# Building an antibody Fv against an acidic, helical face of a colicin D immunity-type protein

The target is the colicin D immunity protein domain-containing protein from *Saprospira grandis*. Immunity proteins of this family protect bacteria from their own toxins. The binder is an antibody Fv, made of a VH and a VL chain.

The site poses a mixed chemical problem. Its helices carry a run of acidic residues (D8, D28, E29, D35, D37, D44), and greasy side chains such as V36, L40, L43, I61 and L64 lie among them. A basic stretch, R46, K47 and R48, sits in a nearby loop. A binder has to cover the greasy parts without leaving buried charges unpaired or setting like charges against each other.

Structures and binding outcomes here all came from a structure prediction model, not from measurements. Whether any of these designs binds is unknown.

Target sequence: MLKKIATDINRLADMIWGEDYYDETEIDEFATAIDVDLGLYQLDSRKRYDPELEELRLKFIKILADWESIR

Starting Fv: VH: EVQLVESGGGLVQPGGSLRLSCATSGYTTDEGSMHWMRQAPGKGLEWVAGIYLDDGSTSYADSVKGRFTISVDKSKNTLYLQMNSLRAEDTAVYYCARSPYTTTKPPPGVFQVWGQGTLVTVSS VL: DIQMTQSPSSLSASVGDRVTITCRASQDISKYLNWYQQKPGKAPKLLIYYADYLNSGVPSRFSGSGSGTDYTLTISSLQPEDFATYYCQQGYSSVSTFGAGTKVEIK

Residues are numbered sequentially along each chain. Each variant was compared with the parent sequence, meaning the best-ranked design at that point.

## VH T29S/T103L/Q112D

This variant changed T29 in CDR-H1 and T103 and Q112 in CDR-H3. It ranked lower than the parent sequence, which was kept. In the parent, T29 touched target Q42, T103 hydrogen-bonded D35, and Q112 packed on L40 and L43 while hydrogen-bonding D44 and the backbone of L40. The model found no dependable placement for the replacements. D112 would bring a negative charge towards acidic D44, a possible reason, though the three mutations cannot be separated.

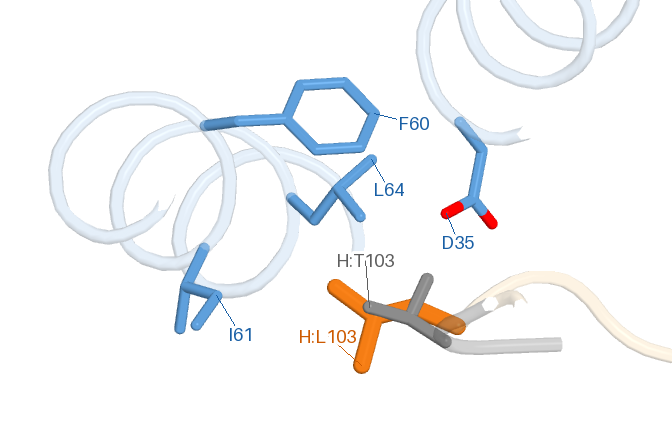
VH T103L with target residues D35, F60, I61 and L64; the old side chain is gray, the new one orange and the target blue. Throughout, dashed lines are the polar contacts of just the one model drawn; some don't hold up in repeat predictions, and the text doesn't count them.

## VL Y49M

The single mutation Y49M fell at a framework position of VL, and it was predicted to destabilize the complex. Y49 had packed on target V36, D37 and L40 and hydrogen-bonded D37. Methionine is greasy enough for V36 and L40 but lacks the hydroxyl group, which probably cost the polar contact with D37. The parent sequence stayed as it was.

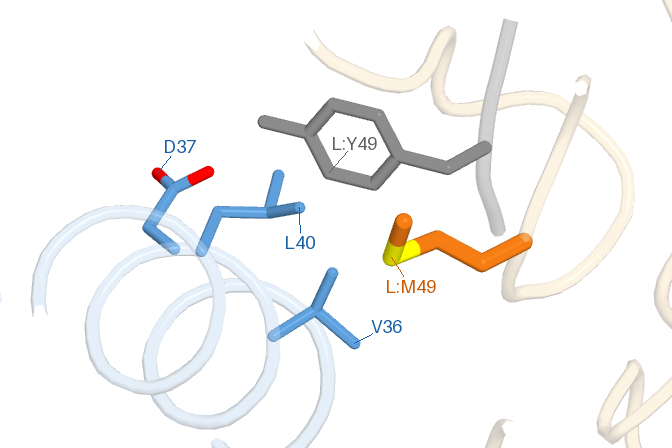
VL Y49M beside target residues V36, D37 and L40.

## VH E31V with VL Y32M

Here one mutation fell in CDR-H1 and the other in CDR-L1. Together they were predicted to be damaging, and the parent sequence was retained. E31 had no steady partner on the target, and Y32 rested only on T32. With so little contact at stake, and no reliable pose for the variant, the interface does not explain the drop.

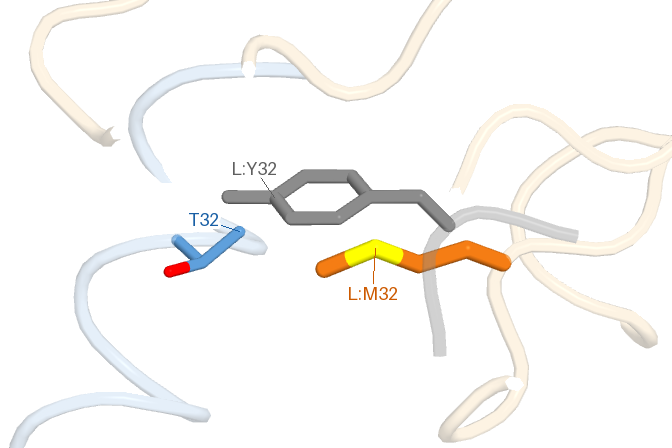
VL Y32M beside target residue T32.

## VH Y27F/Y101M with VL Y49A

Three tyrosines were replaced, in CDR-H1, CDR-H3 and the VL framework. The variant ranked lower and was not carried forward. Y27 had lain against the basic stretch R46, K47 and R48, Y101 had made only marginal contacts, and Y49 had covered V36 and L40 and bonded D37. Alanine is too small to replace that last set, a likely contributor given the result for Y49M, but the other two mutations may share the blame.

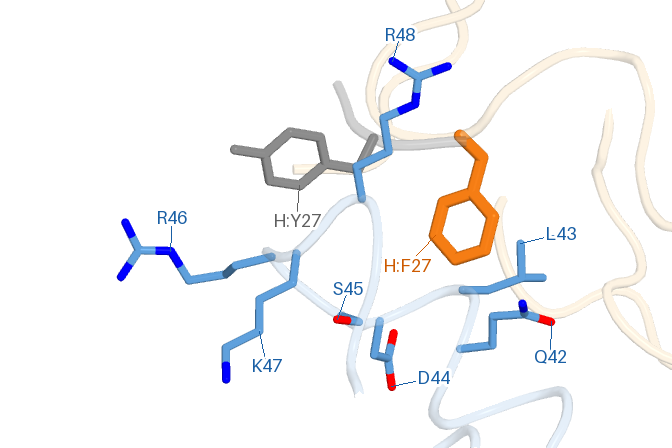
VH Y27F laid onto the earlier design's pose, near target residues Q42, L43, D44, S45, R46, K47 and R48.

## VH S99K/T102G

Both mutations sat in CDR-H3, and the pair was predicted to destabilize the complex, so the parent sequence held its place. S99 had only grazed target L43, whereas T102 had packed on D35 and V36. Glycine has no side chain to pack with, which may explain part of the loss. The share due to K99 is unknown.

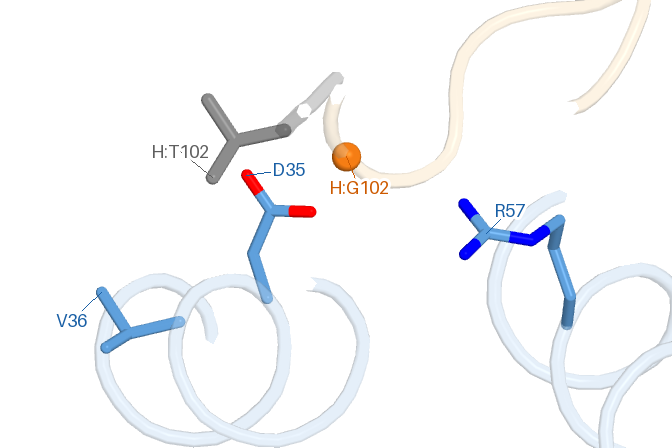
VH T102G beside target residues D35, V36 and R57.

## VH Y27R/R98Y with VL Y49A

This variant combined mutations in CDR-H1, CDR-H3 and the VL framework. It ranked below the parent sequence, which remained the reference. Y27 had packed on R46, K47 and R48, R98 on L43, and Y49 on V36, D37 and L40. An arginine at 27 would face three residues of its own charge, a plausible source of trouble, but Y49A was present too and no contact could be assigned with confidence.

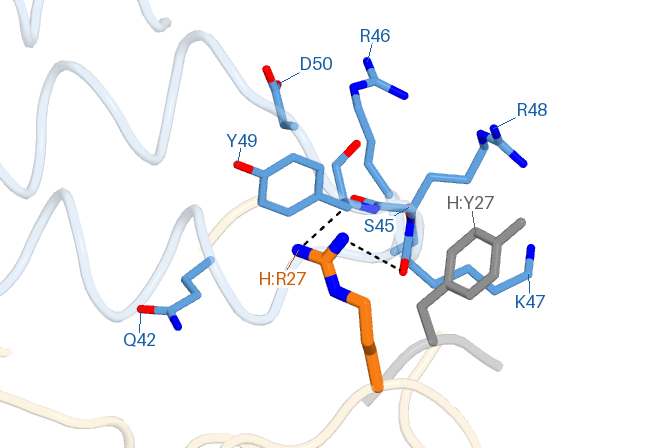
VH Y27R near target residues Q42, S45, R46, K47, R48, Y49 and D50.

## VH Y27W/S99L

A larger aromatic ring went into CDR-H1 and a greasy side chain into CDR-H3. The combination was predicted to be damaging, and the parent sequence was kept. Y27 had packed on the basic stretch, and S99 had brushed against L43. Neither replacement is an obvious clash of chemistry, and without a trustworthy pose the contacts give no clear reason.

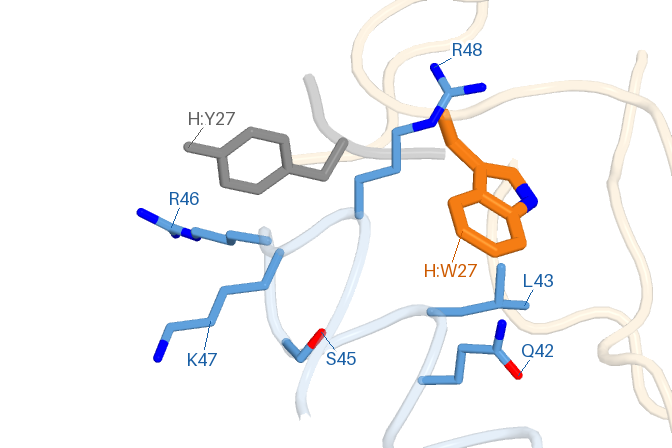
VH Y27W near target residues Q42, L43, S45, R46, K47 and R48.

## VL Y53R

This single mutation lay in CDR-L2, and it was predicted to be advantageous, becoming part of the parent sequence. Y53 had packed only on target A33. R53 kept that contact and added salt bridges to D8 and D37. Pairing a positive charge with two acidic residues probably outweighed both the nearness of K4, which has the same charge, and the loss of the contact between VH T29 and Q42.

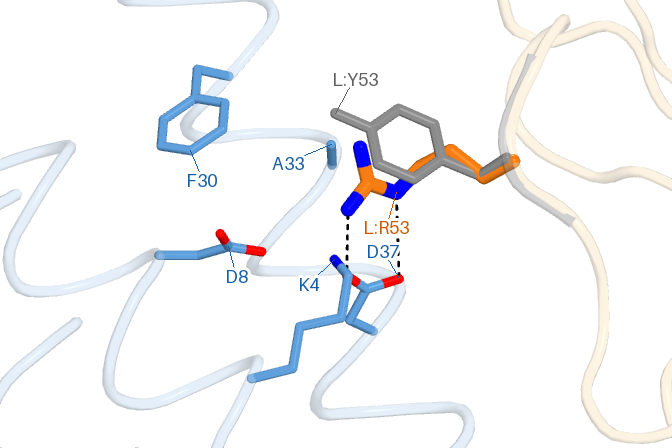
VL Y53R among target residues K4, D8, F30, A33 and D37.

## VH T104R

The mutation sat in CDR-H3, and it was predicted to stabilize the complex, so R104 joined the parent sequence. T104 had dealt with D35 alone. R104 kept the backbone hydrogen bond to D35, while its side chain formed a salt bridge with D28, hydrogen-bonded T32 and the backbone of D28, and packed on A31, D35 and L64. The likely benefit is a long, positively charged side chain among acidic neighbors.

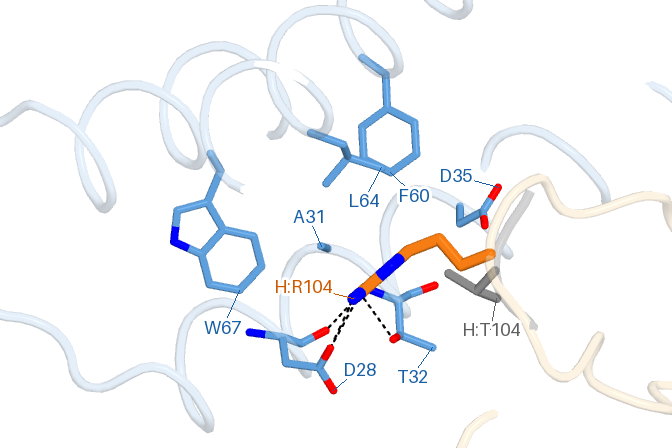
VH T104R among target residues D28, A31, T32, D35, F60, L64 and W67.

## VH Q112N

In CDR-H3, Q112 was shortened to asparagine. The mutation was predicted to be tolerated, with a ranking about level with the parent sequence, and it was not carried forward. N112 kept its packing on L40 but gave up L43 and the hydrogen bonds to D44 and the backbone of L40. VL Y50 gained a contact with E29. The lost contacts alone would suggest a drop, so they do not explain the level result.

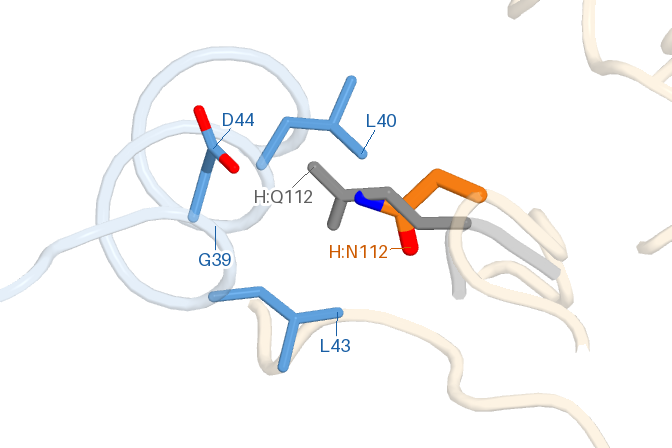
VH Q112N beside target residues G39, L40, L43 and D44.

## VH Y27D/R104Y with VL Y50P

Mutations in CDR-H1, CDR-H3 and CDR-L2 were combined, and the variant ranked far lower than the parent sequence, which was retained. R104 had held D28 through a salt bridge, Y27 had packed on the basic stretch, and Y50 had packed on T32 and A33. Tyrosine cannot supply the positive charge that paired with D28, a probable part of the loss, though the other two mutations also removed contacting side chains.

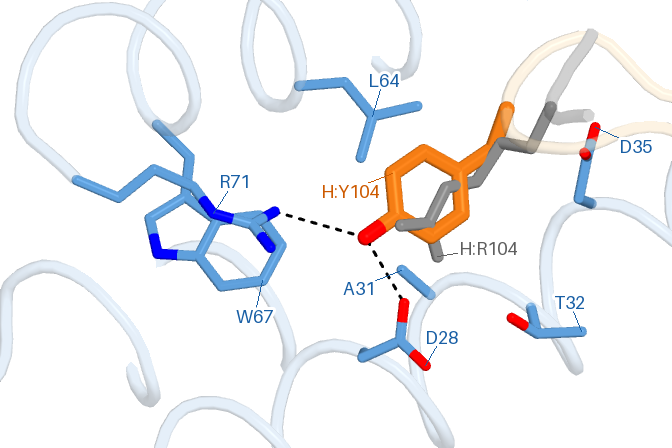
VH R104Y among target residues D28, A31, T32, D35, L64, W67 and R71.

## VH Q112Y

Q112 was replaced again, this time by tyrosine alone. The ranking barely moved, so the mutation was predicted to be tolerated and the parent sequence stayed unchanged. Y112 packed on L40, L43 and D44 and kept a hydrogen bond to D44, but lost the one to the backbone of L40. Elsewhere, VH P108 let go of V36. Tyrosine offers both a ring and a hydroxyl group, which may be why it served about as well as glutamine.

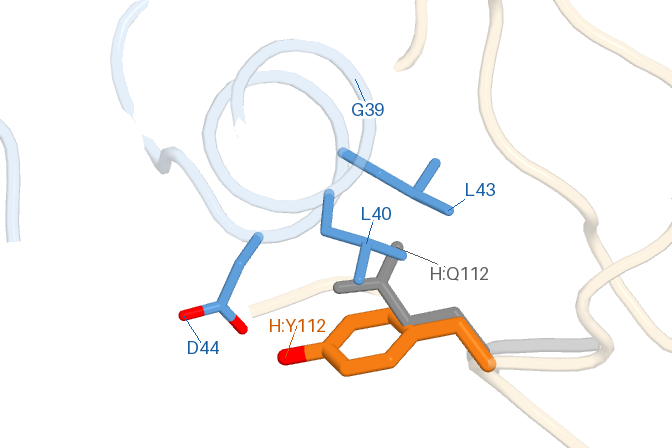
VH Q112Y, tested alone, beside target residues G39, L40, L43 and D44.

## VH E31D/Q112Y

The same tyrosine was now paired with a mutation in CDR-H1. The pair ranked higher, and both mutations entered the parent sequence. E31 had only skimmed Q42, whereas D31 hydrogen-bonded it. Y112 contacted L40, L43 and D44 as before. VH Y101 gained packing on R57 and VL Y50 on E29, while VH Y27 lost R46. Since Q112Y alone had changed little, the gain probably depended on E31D, although E31D was never tested by itself.

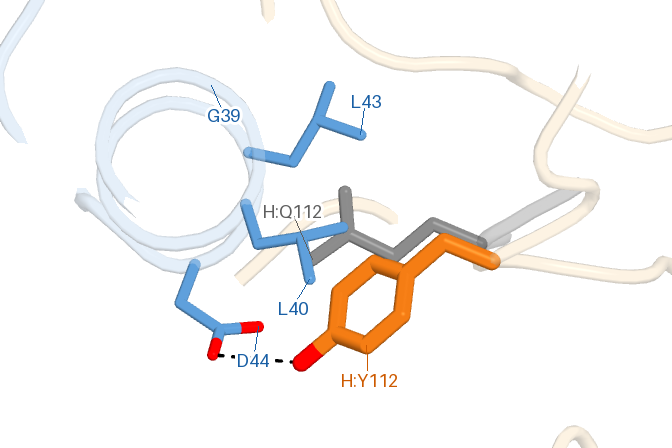
VH Q112Y, tested together with E31D, beside target residues G39, L40, L43 and D44.

## VH T29F/K105L/P106R

One mutation fell in CDR-H1 and two in CDR-H3. The variant was predicted to be strongly damaging, ranking far below the parent sequence, which was kept. None of the three original residues had a steady contact with the target, and the model could not place their replacements reliably. The interface therefore offers no explanation, and the effect cannot be assigned to any one mutation.

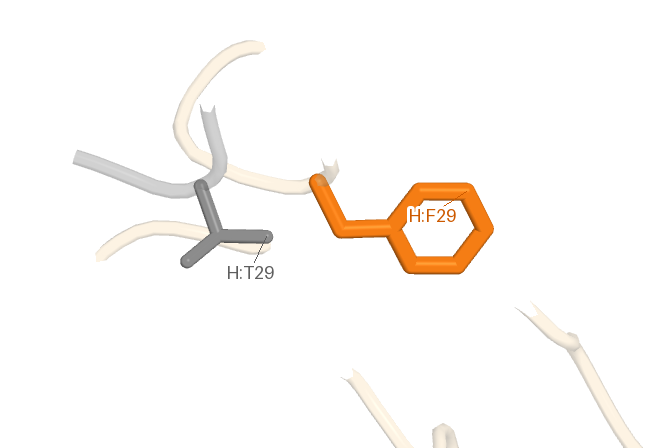
VH T29F, with no target residue close enough to be drawn.

## VH Y101A with VL Y49K

This variant changed CDR-H3 and the VL framework together, and it ranked far lower, leaving the parent sequence in place. K49 still packed on V36 and L40 and even formed a salt bridge with D37. A101, however, lost the packing on R57, probably because alanine is so small. R104 also lost its packing on D35, and P108 its packing on V36. The two mutations were not separated, but a salt bridge at position 49 was evidently not enough to rescue the pair.

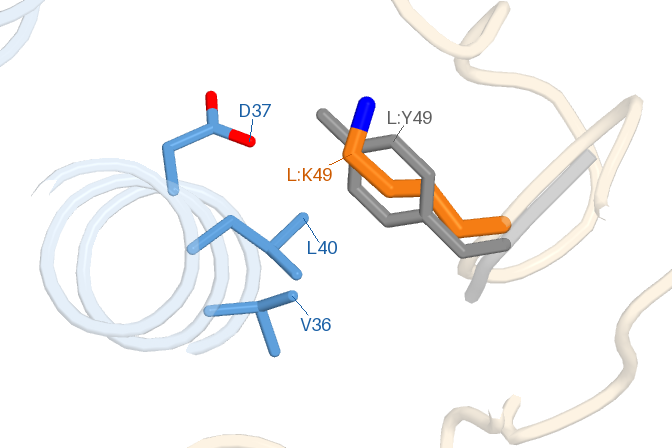
VL Y49K beside target residues V36, D37 and L40.

## VL N55F

A phenylalanine replaced N55 in CDR-L2, and this single mutation was predicted to destabilize the complex by a large margin. The parent sequence was retained. Neither N55 nor F55 had a steady contact with the target. VL Y50 gained a hydrogen bond to the backbone of E29, but on VH, R98 and P100 lost L43 and Y101 lost R57. Those losses accompany the drop without showing how position 55 caused it.

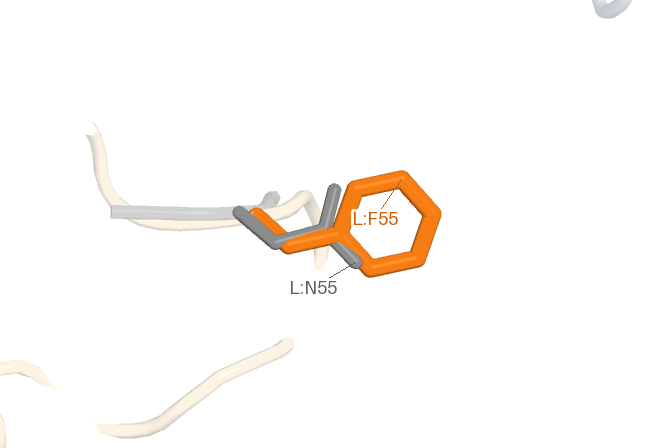
VL N55F, with no target residue close enough to be drawn.

## VH T29F/P108I/V110I

T29F returned, now with two isoleucines in CDR-H3. The variant ranked higher, and all three mutations were carried into the parent sequence. F29 had no steady contact. I108 nearly lost V36, which P108 had packed on, but I110 took up that contact where V110 had made none. Greasy isoleucine suits V36, a modest reason that may not be the whole story. The gain came despite the loss of two VL contacts, Y32 with T32 and R53 with D8.

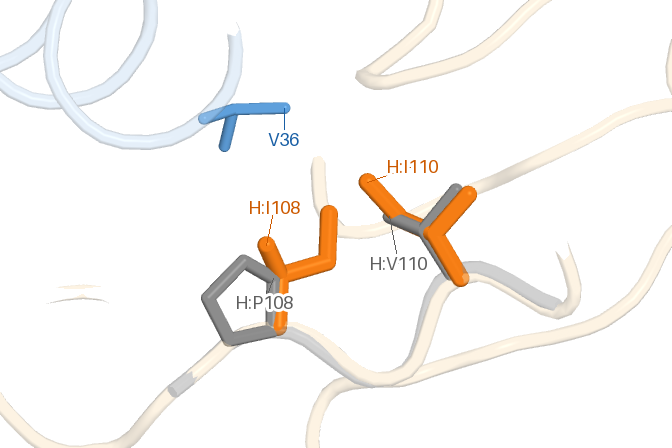
VH P108I and V110I beside target residue V36.

## VH Y27W/R98F/T103W

Three aromatic residues were introduced, one in CDR-H1 and two in CDR-H3. The variant ranked far lower, and the parent sequence stood. W27 packed on Q42 and L43 instead of the basic stretch, F98 kept L43, and W103 kept its backbone hydrogen bond to D35 and its packing on I61 while adding L64. Meanwhile D31 lost its hydrogen bond to Q42, and Y101 lost R57. The added bulk may have disturbed these neighbors, but the mutations cannot be told apart.

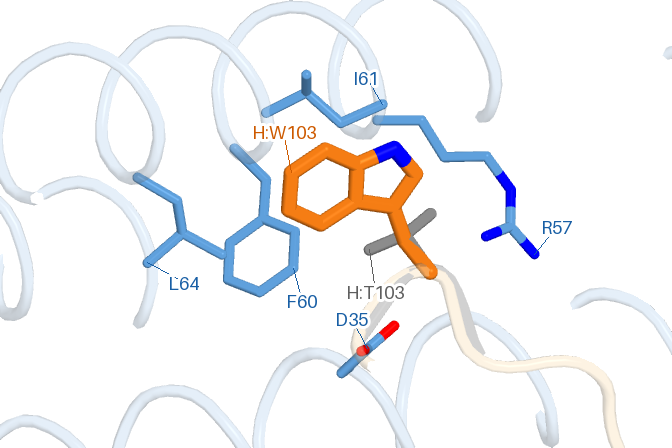
VH T103W among target residues D35, R57, F60, I61 and L64.

## The best-ranked design

The best design was the parent sequence carrying VH T29F, E31D, T104R, P108I, V110I and Q112Y with VL Y53R. It ranked far higher than the starting Fv, with a confidently predicted interface.

Best-ranked Fv: VH: EVQLVESGGGLVQPGGSLRLSCATSGYTFDDGSMHWMRQAPGKGLEWVAGIYLDDGSTSYADSVKGRFTISVDKSKNTLYLQMNSLRAEDTAVYYCARSPYTTRKPPIGIFYVWGQGTLVTVSS VL: DIQMTQSPSSLSASVGDRVTITCRASQDISKYLNWYQQKPGKAPKLLIYYADRLNSGVPSRFSGSGSGTDYTLTISSLQPEDFATYYCQQGYSSVSTFGAGTKVEIK

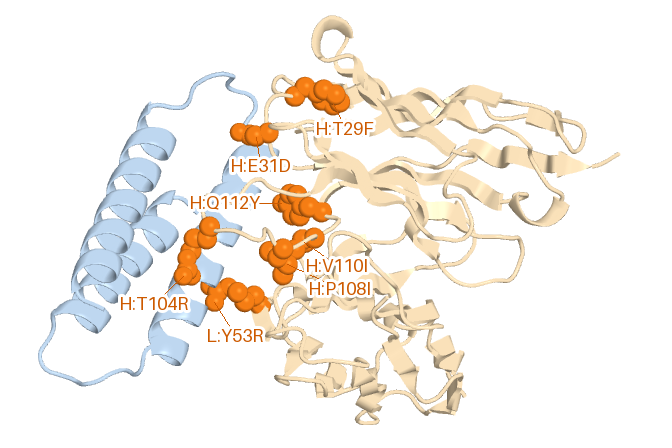
The whole complex, with the target pale blue, the binder pale orange and the side chains that differ from the start shown as orange spheres.

## What this target wants from a binder

The predictions favor positive charge where the target is acidic. Arginine at VH 104, paired with D28, and at VL 53, paired with D37, each ranked higher as a single mutation. The bridge from R53 to D8 was later lost without harm to the ranking, so it seems dispensable.

They also favor tyrosine at VL 49, which covers V36 and L40 and hydrogen-bonds D37. Methionine alone ranked lower there, as did alanine and lysine in combinations. Tyrosine at VH 27, against R46, K47 and R48, looks worth keeping, since every variant that replaced it ranked lower, but none tested it alone.

VH 112 is more forgiving. Glutamine, asparagine and tyrosine ranked about level, while aspartate, near D44, appeared only in a lower-ranked combination. Aspartate at VH 31 is favored alongside Y112, and isoleucine at VH 110 offers a greasy partner for V36, though its benefit was never separated from that of T29F and P108I.

In CDR-H3, R98 and P100 cover L43, T102 packs on D35 and V36, T103 bonds D35 through its backbone, and Y101 rests on R57. Variants that changed R98, Y101, T102 or T103 all ranked lower, always with other mutations present; P100 was never varied.

The predictions advise against phenylalanine at VL 55, even though that position does not touch the target. They also counsel caution with K105L and P106R in VH, which were tested only together and alongside T29F. More broadly, avoid trading a well-matched polar or charged contact for bulk alone.